A phenylalanine in a loop near the end of the chain marks one edge of this site on aspartate decarboxylase from Fluviicola. Nearby lie a strand rich in nonpolar side chains and helices bearing both acidic and basic residues.

Target sequence: MINLLKSKIQELVVSESSLDYPGSISLPIELIRMANLTEFEQVFVNNKTSGARISTYVVLSKQNGFVSLNGAASHHFKKGDIIHVLSYRMVDEAEAPRFRPTLVRANDKNEVIEAIPYFI

The starting design was a helical minibinder of 72 residues: QEYAEELAEQLRRSLRRFAFLVQLYAERRERARKEGDPAAVREITASFRRMLRRFLRSFRALLREYLRAARQ

The predicted pose of the binder on its target:
């Protein structure tokens, strides 16, 4: 078994960074569905703006387009930062050459504009 | 054969995601039209066309691989 990229959500804009909420990343439902995520799933969040990387879990955002980094995670993220959200899964090594992640792109309103299998 | 079946499932998932995304674009365009924002309608339409081109390129590549695998 090896750990492979399952999905990557590209170019999200942080709407809010707040210490006042439990540690998590809040994502709108359309992003969760298109990236094949589940509530409370572990994800990595890469800050393209600052270079920070964290591991956290997904919660559902109540508002379309609203993406927030909450709790202790907020120390590494500010409103307006550009981030990527990555999800991984364990795949049998025999199946790994055939496994393809899903790439999801968003616009500057955090709306899904593209979701395709990554094929080289 | 197992590879071909996996590719077929990937094609089906890709089509389902595409269908959902088409619905999202339609909803966004209608909202922009009702709000009287013709610049937004144009931008949403342009974004849809770019998405469609990238989808078709990706889907065609996956389909070619499926057909190649299914011939074996």
């Amino acid at each position: 078994m090896i750990n492979l990229l399952k999905s990557k959500i590209q170019e999200l804009v942080v709407s809010e960074s707040s210490l006042d909420y439990p540690g998590s990343i809040s994502l709108p439902i359309e992003l969760i569905r298109m990236a094949n995520l589940t509530e409370f799933e572990q994800v990595f969040v890469n800050n393209k703006t600052s270079g920070a990387r964290i591991s956290t879990y997904v919660v559902l955002s109540k508002q379309n387009g609203f993406v927030s980094l909450n709790g202790a995670a907020s120390h590494h993220f500010k409103k307006g930062d550009i981030i990527h959200v990555l999800s991984y899964r364990m795949v049998d090594e025999a199946e790994a050459p055939r496994f393809r992640p899903t790439l999801v792109r968003a616009n500057d309103k955090n709306e899904v504009i593209e979701a395709i299998p990554y094929f080289i | 054969q197992e590879y071909a079946e996996e590719l077929a499932e990937q094609l089906r998932r890709s089509l389902r995601r595409f269908a959902f995304l088409v619905q999202l674009y339609a909803e966004r365009r209608e909202r922009a039209r009702k709000e009287g924002d013709p610049a937004a309608v144009r931008e949403i339409t342009a974004s849809f066309r770019r998405m469609l081109r990238r989808f078709l390129r990706s889907f065609r590549a996956l389909l070619r691989e499926y057909l190649r695998a299914a011939r074996q």

All structures and binding outcomes described here were computed, and none was measured. Each variant was compared with the template, the best design up to that point.

## Variant 1

Y3F, E6D and F20I edited the binder's first helix. Y3 had rested on the target's R98, E6 near its like-charged E95, and F20 on its R33 and M34. Predicted affinity was essentially unchanged, and the template stayed. F3 still met R98 and I20 kept only M34, suggesting that neither the tyrosine hydroxyl nor the R33 contact was essential.

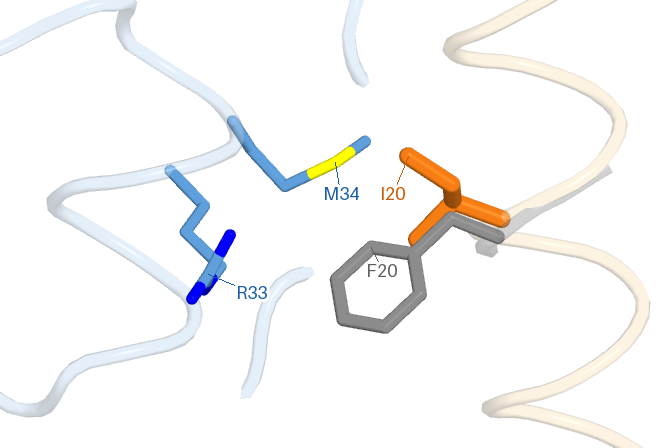
F20I beside the target's R33 and M34, with the old side chain gray, the new one orange and target residues blue. The close-ups each come from a single predicted structure, whose polar contacts are dashed; some don't hold up in repeat predictions, and the text doesn't count them.

## Variant 2

E2P replaced a residue with no steady target contact, and R17L one that lay against the target's M34 and T102. The modelled interaction held level, so neither edit was kept. L17 retained M34, hinting that a nonpolar chain could do much of this arginine's work.

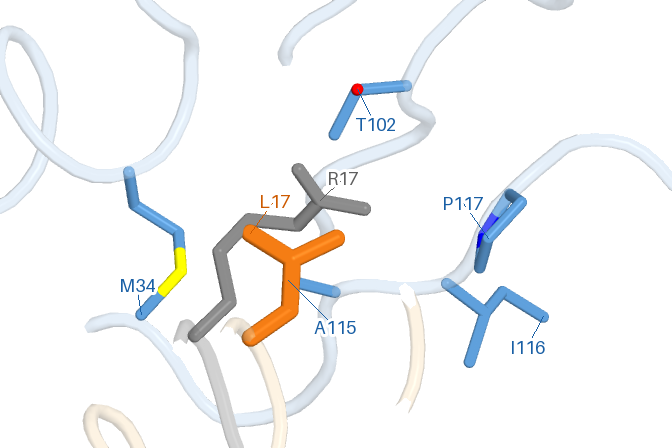
R17L near the target's M34, T102 and A115 to P117.

## Variant 3

R28K, M51N and S58N came together. The binder's R28 had formed a salt bridge with the target's E30, leaned on E111 and hydrogen-bonded to the V112 backbone; M51 and S58 had only grazed the target. By the model, this variant was far less likely to bind. It had no reliable pose, though lysine plausibly could not reproduce arginine's spread of hydrogen bonds.

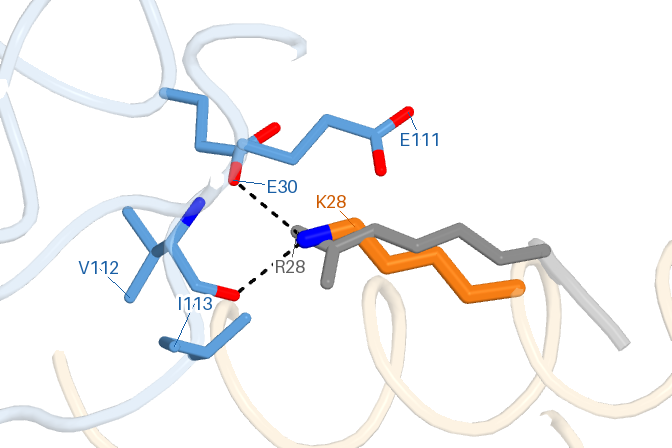
R28K with the target's E30, E111, V112 and I113.

## Variant 4

Y3E, A61K and R68E altered the binder's charges. Y3 had touched the target's R98, A61 its F119, and R68 nothing consistently. Predicted affinity was higher, and this became the template. E3 added a salt bridge to R98, K61 still lay on F119, and the binder's Q10 gained a hydrogen bond to the R100 backbone. Charge pairing probably helped, although no edit was tested alone.

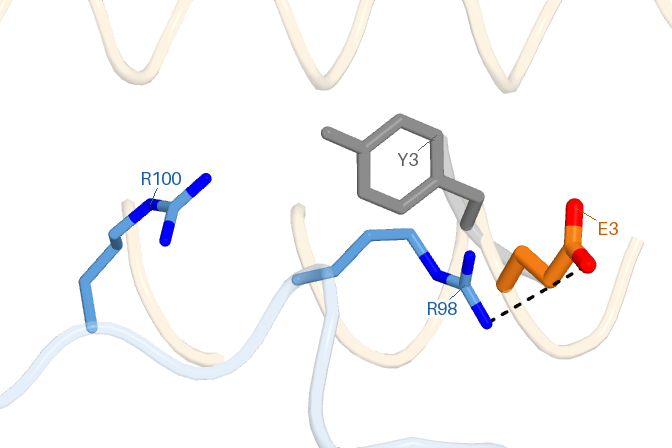
Y3E beside the target's R98 and R100.

## Variant 5

R13Q changed a residue without a steady partner. S58A changed one that now touched the target's I116 and hydrogen-bonded to its P117 backbone. The modelled interaction got stronger, and both edits were carried forward. A58 kept only the I116 contact; alanine may suit this nonpolar patch and steady the helix.

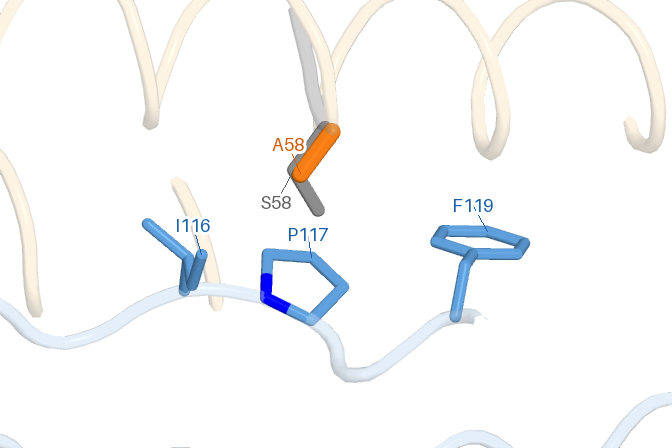
S58A near the target's I116, P117 and F119.

## Variant 6

R17G removed a side chain that packed on the target's M34 and T102 and hydrogen-bonded to the latter. M51K replaced one resting on the target's E114. The result was a much poorer predicted binder, with no dependable pose. Glycine may have cost both packing and helix stability, but the lysine could also have been responsible.

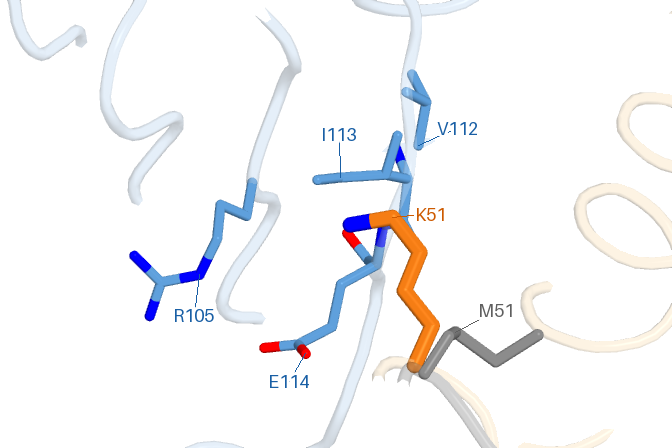
M51K, laid onto the earlier pose, with the target's R105 and V112 to E114.

## Variant 7

E3Q neutralized a partner of the target's R98, while L62I reshaped a residue lying on its P117 and F119. Predicted affinity was lower. Both new residues kept their partners, but the binder's L7 and Q10 lost contact with R98 and R100, respectively. Without the negative charge, this end of the helix may have been held more loosely.

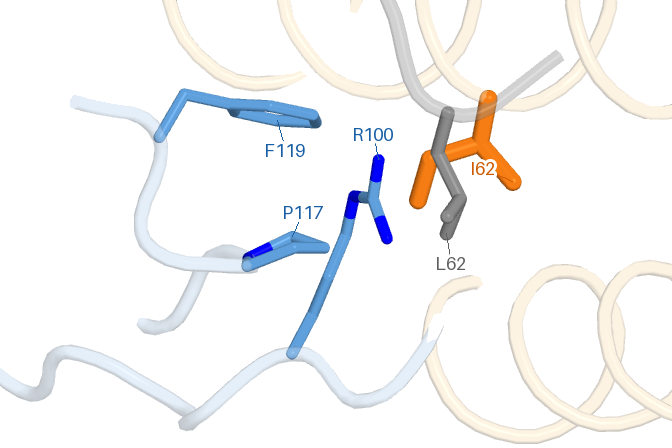
L62I near the target's R100, P117 and F119.

## Variant 8

R28Q was paired with K61L. The arginine had engaged the target's E30, E111 and V112, and the lysine its F119. The modelled interaction got much weaker. L61 still met F119, whereas Q28 scarcely reached E111, which points to the lost salt bridge and backbone bond as the likelier cause.

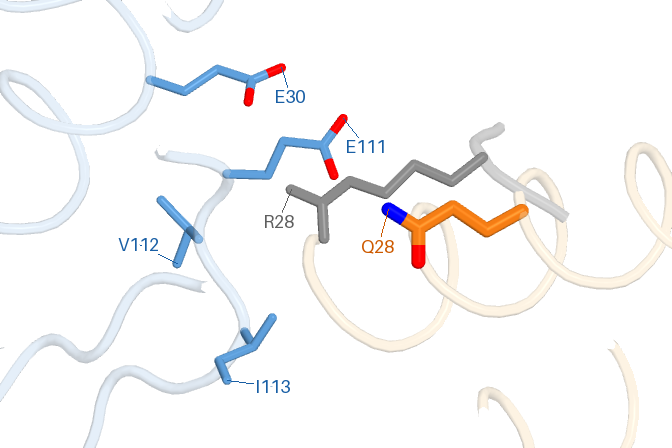
R28Q with the target's E30, E111, V112 and I113.

## Variant 9

E3L, R28N and R54H replaced binder residues facing the target's R98, E30 and E114, respectively. Binding became far less likely, by the model. No credible pose emerged, perhaps because several complementary charges disappeared at once.

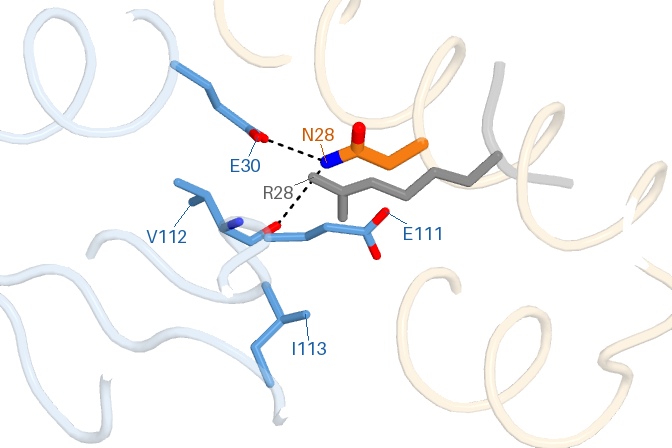
R28N with the target's E30, E111, V112 and I113.

## Variant 10

R28Y put a ring in place of the arginine paired with the target's E30, and K61E reversed a charge beside its F119. Predicted affinity fell sharply. Y28 touched E111 and kept the V112 backbone bond but missed E30, while E61 made no steady contact. The backbone bond alone was apparently not enough.

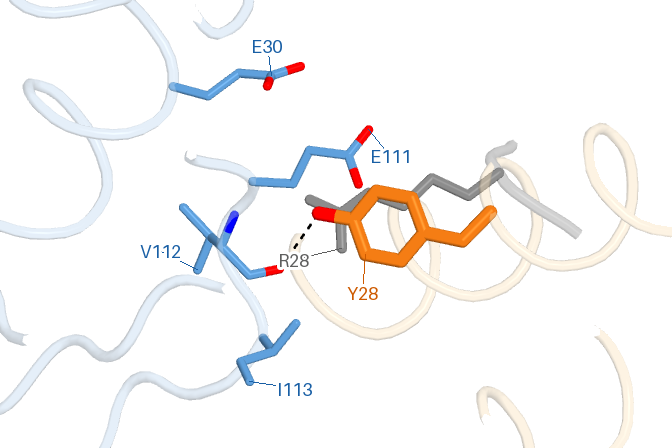
R28Y with the target's E30, E111, V112 and I113.

## Variant 11

E6K, R28Y and E65Q each replaced a salt-bridging residue, paired respectively with the target's R98, E30 and R100. E65 had also touched the target's F119. This was a far poorer predicted binder. Its pose was unresolved, but lost charge pairing at both ends of the site is a reasonable explanation.

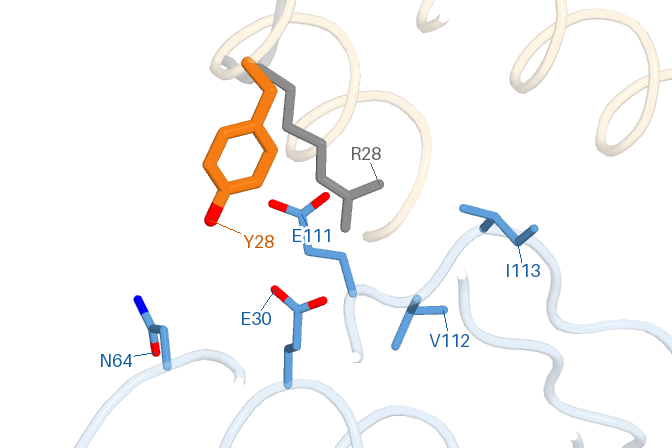
R28Y, laid onto the earlier pose, with the target's E30, N64 and E111 to I113.

## Variant 12

L21V, L24F and L62Y changed the binder's leucines. On the target, L21 had covered M34 and V112 to E114, L24 had met E30, and L62 had met P117 and F119. The modelled interaction weakened greatly. The binder shifted, putting V21 on A115 and P117, F24 on M34 and V112, and Y62 on R98 and F119. The new shapes presumably fitted the original position poorly.

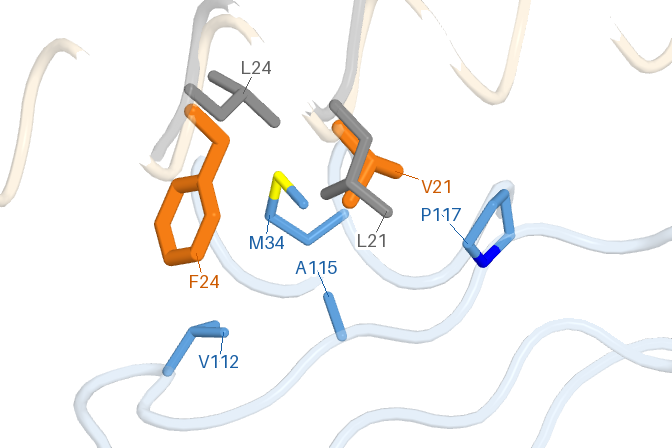
L21V and L24F, with the old binder laid onto the new pose, near the target's M34, V112, A115 and P117.

## Variant 13

F20M replaced the ring on the target's R33 and M34, and M51S shortened the residue on its E114. The variant was more likely to bind, by the model, and became the template. M20 kept both partners, while S51 hydrogen-bonded to the target's I113 backbone, a role the binder's Y25 gave up. Either methionine's flexibility or serine's compact fit could explain the gain.

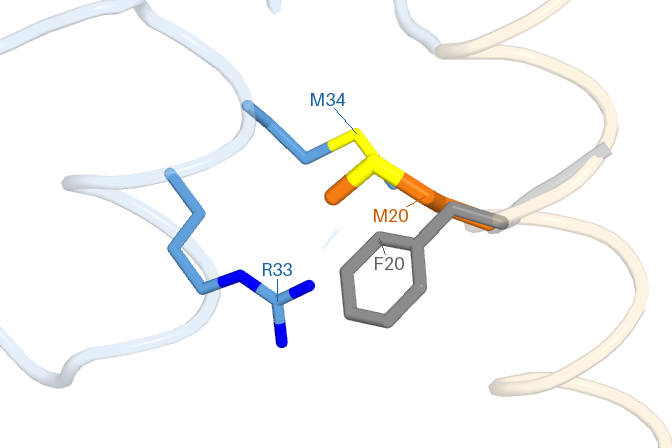
F20M beside the target's R33 and M34.

## Variant 14

R28K and E65D preserved charge in the residues bridging to the target's E30 and R100. Predicted affinity was much lower. K28 paired with E111 instead and lost the V112 backbone bond, while D65 only brushed R98, R100 and F119. Reach and geometry seemed to matter as well as charge.

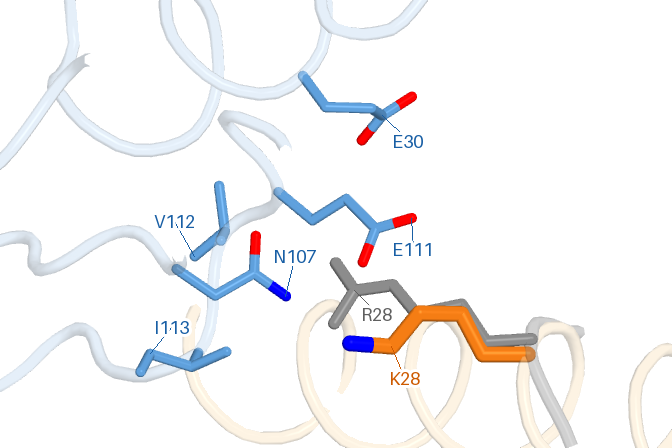
R28K with the target's E30, N107 and E111 to I113.

## Variant 15

E3R reversed a charge paired with the target's R98, and Q10H replaced a glutamine hydrogen-bonded to the backbone of R98 and R100. The modelled interaction became far weaker. R3 had no steady contact, and H10 merely rested on R100. Repulsion and the missing backbone bonds may both have contributed.

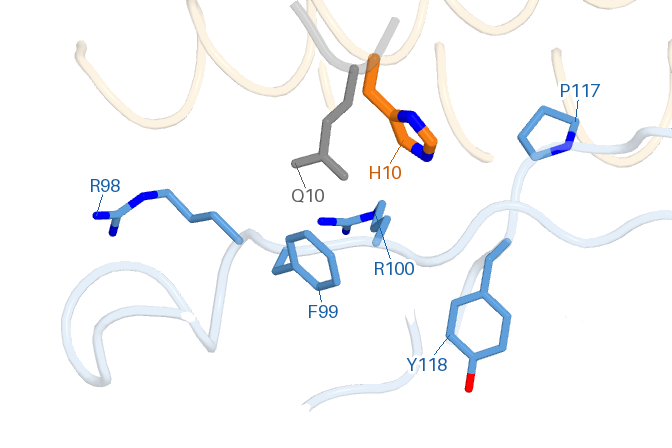
Q10H near the target's R98 to R100, P117 and Y118.

## Variant 16

M20L changed the residue on the target's R33 and M34, and S47Y enlarged one that hardly touched its I113. The outcome was a poorer predicted binder. Y47 reached I113, but L20 barely met its partners, so the added contact perhaps failed to offset the lost packing.

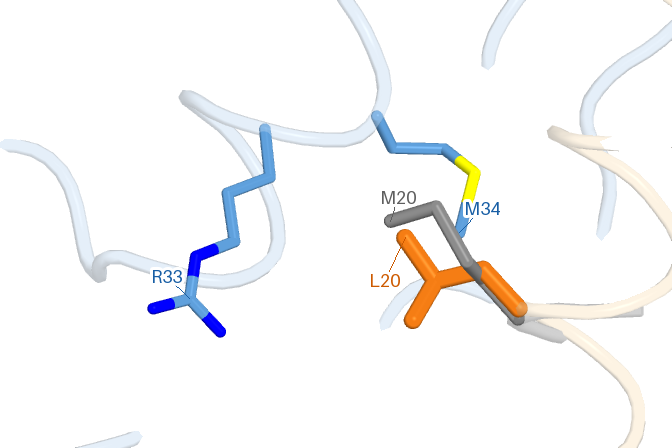
M20L beside the target's R33 and M34.

## Variant 17

E6R and E65F replaced the glutamates bridging to the target's R98 and R100. By the model, binding was less likely. R6 sat against the like-charged R98, and F65 kept only the contact with the target's F119. Packing apparently did not make up for the salt bridges.

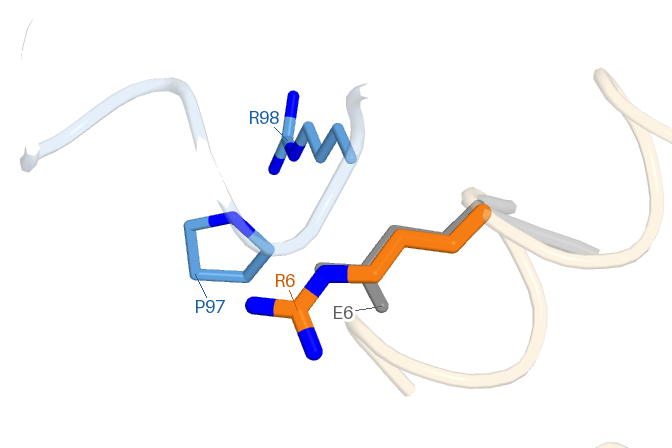
E6R, with the old binder laid onto the new pose, near the target's P97 and R98.

## Variant 18

E3Y, S51R and A58G were combined. E3 had paired with the target's R98, S51 with its I113 backbone, and A58 had touched its I116 and P117. Predicted affinity dropped steeply. R51 gained a salt bridge to E114, but Y3 only packed on R98 and G58 lost steady contact. The losses probably outweighed the new charge pair.

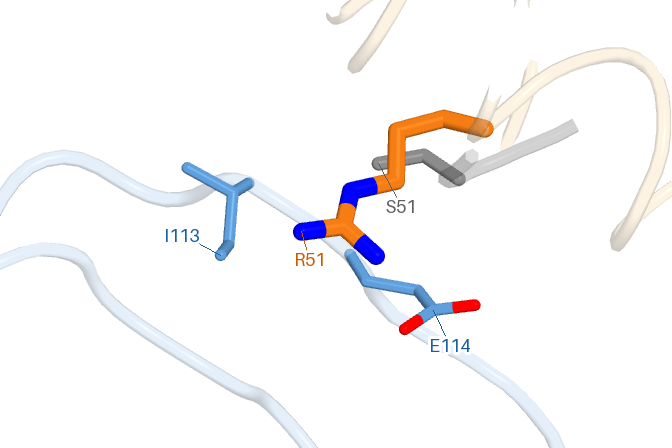
S51R beside the target's I113 and E114.

## What the target favored

The best design was variant 13, carrying Y3E, R13Q, F20M, M51S, S58A, A61K and R68E. It was a far better predicted binder than the start, with a confidently modelled interface.

Final sequence: QEEAEELAEQLRQSLRRFAMLVQLYAERRERARKEGDPAAVREITASFRRSLRRFLRAFRKLLREYLEAARQ

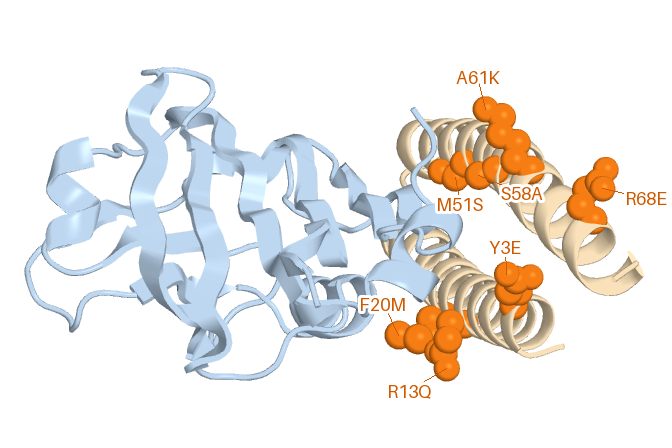
The final complex, with the target pale blue, the binder pale orange and side chains that differ from the start as orange spheres.

Because edits always came in groups, the role of each position remained an inference. The predictions most consistently favored arginine at binder position 28, spanning the target's E30, E111 and V112 backbone; every variant that replaced it fared far worse. At the other end, they favored glutamates at 3, 6 and 65 facing the target's R98 and R100, with Q10 bonding to the backbone there.

Between these polar anchors, the model favored leucines at 21, 24 and 62, methionine at 20 over the target's R33 and M34, and a substantial side chain at 17. Small residues suited the second helix at 51 (serine) and 58 (alanine), while R54 paired with the target's E114 and K61 lay on its F119. The predictions argued against positive charge at binder positions 3, 6 and 51, glycine at 17 or 58, and shortening or neutralizing the salt-bridging side chains.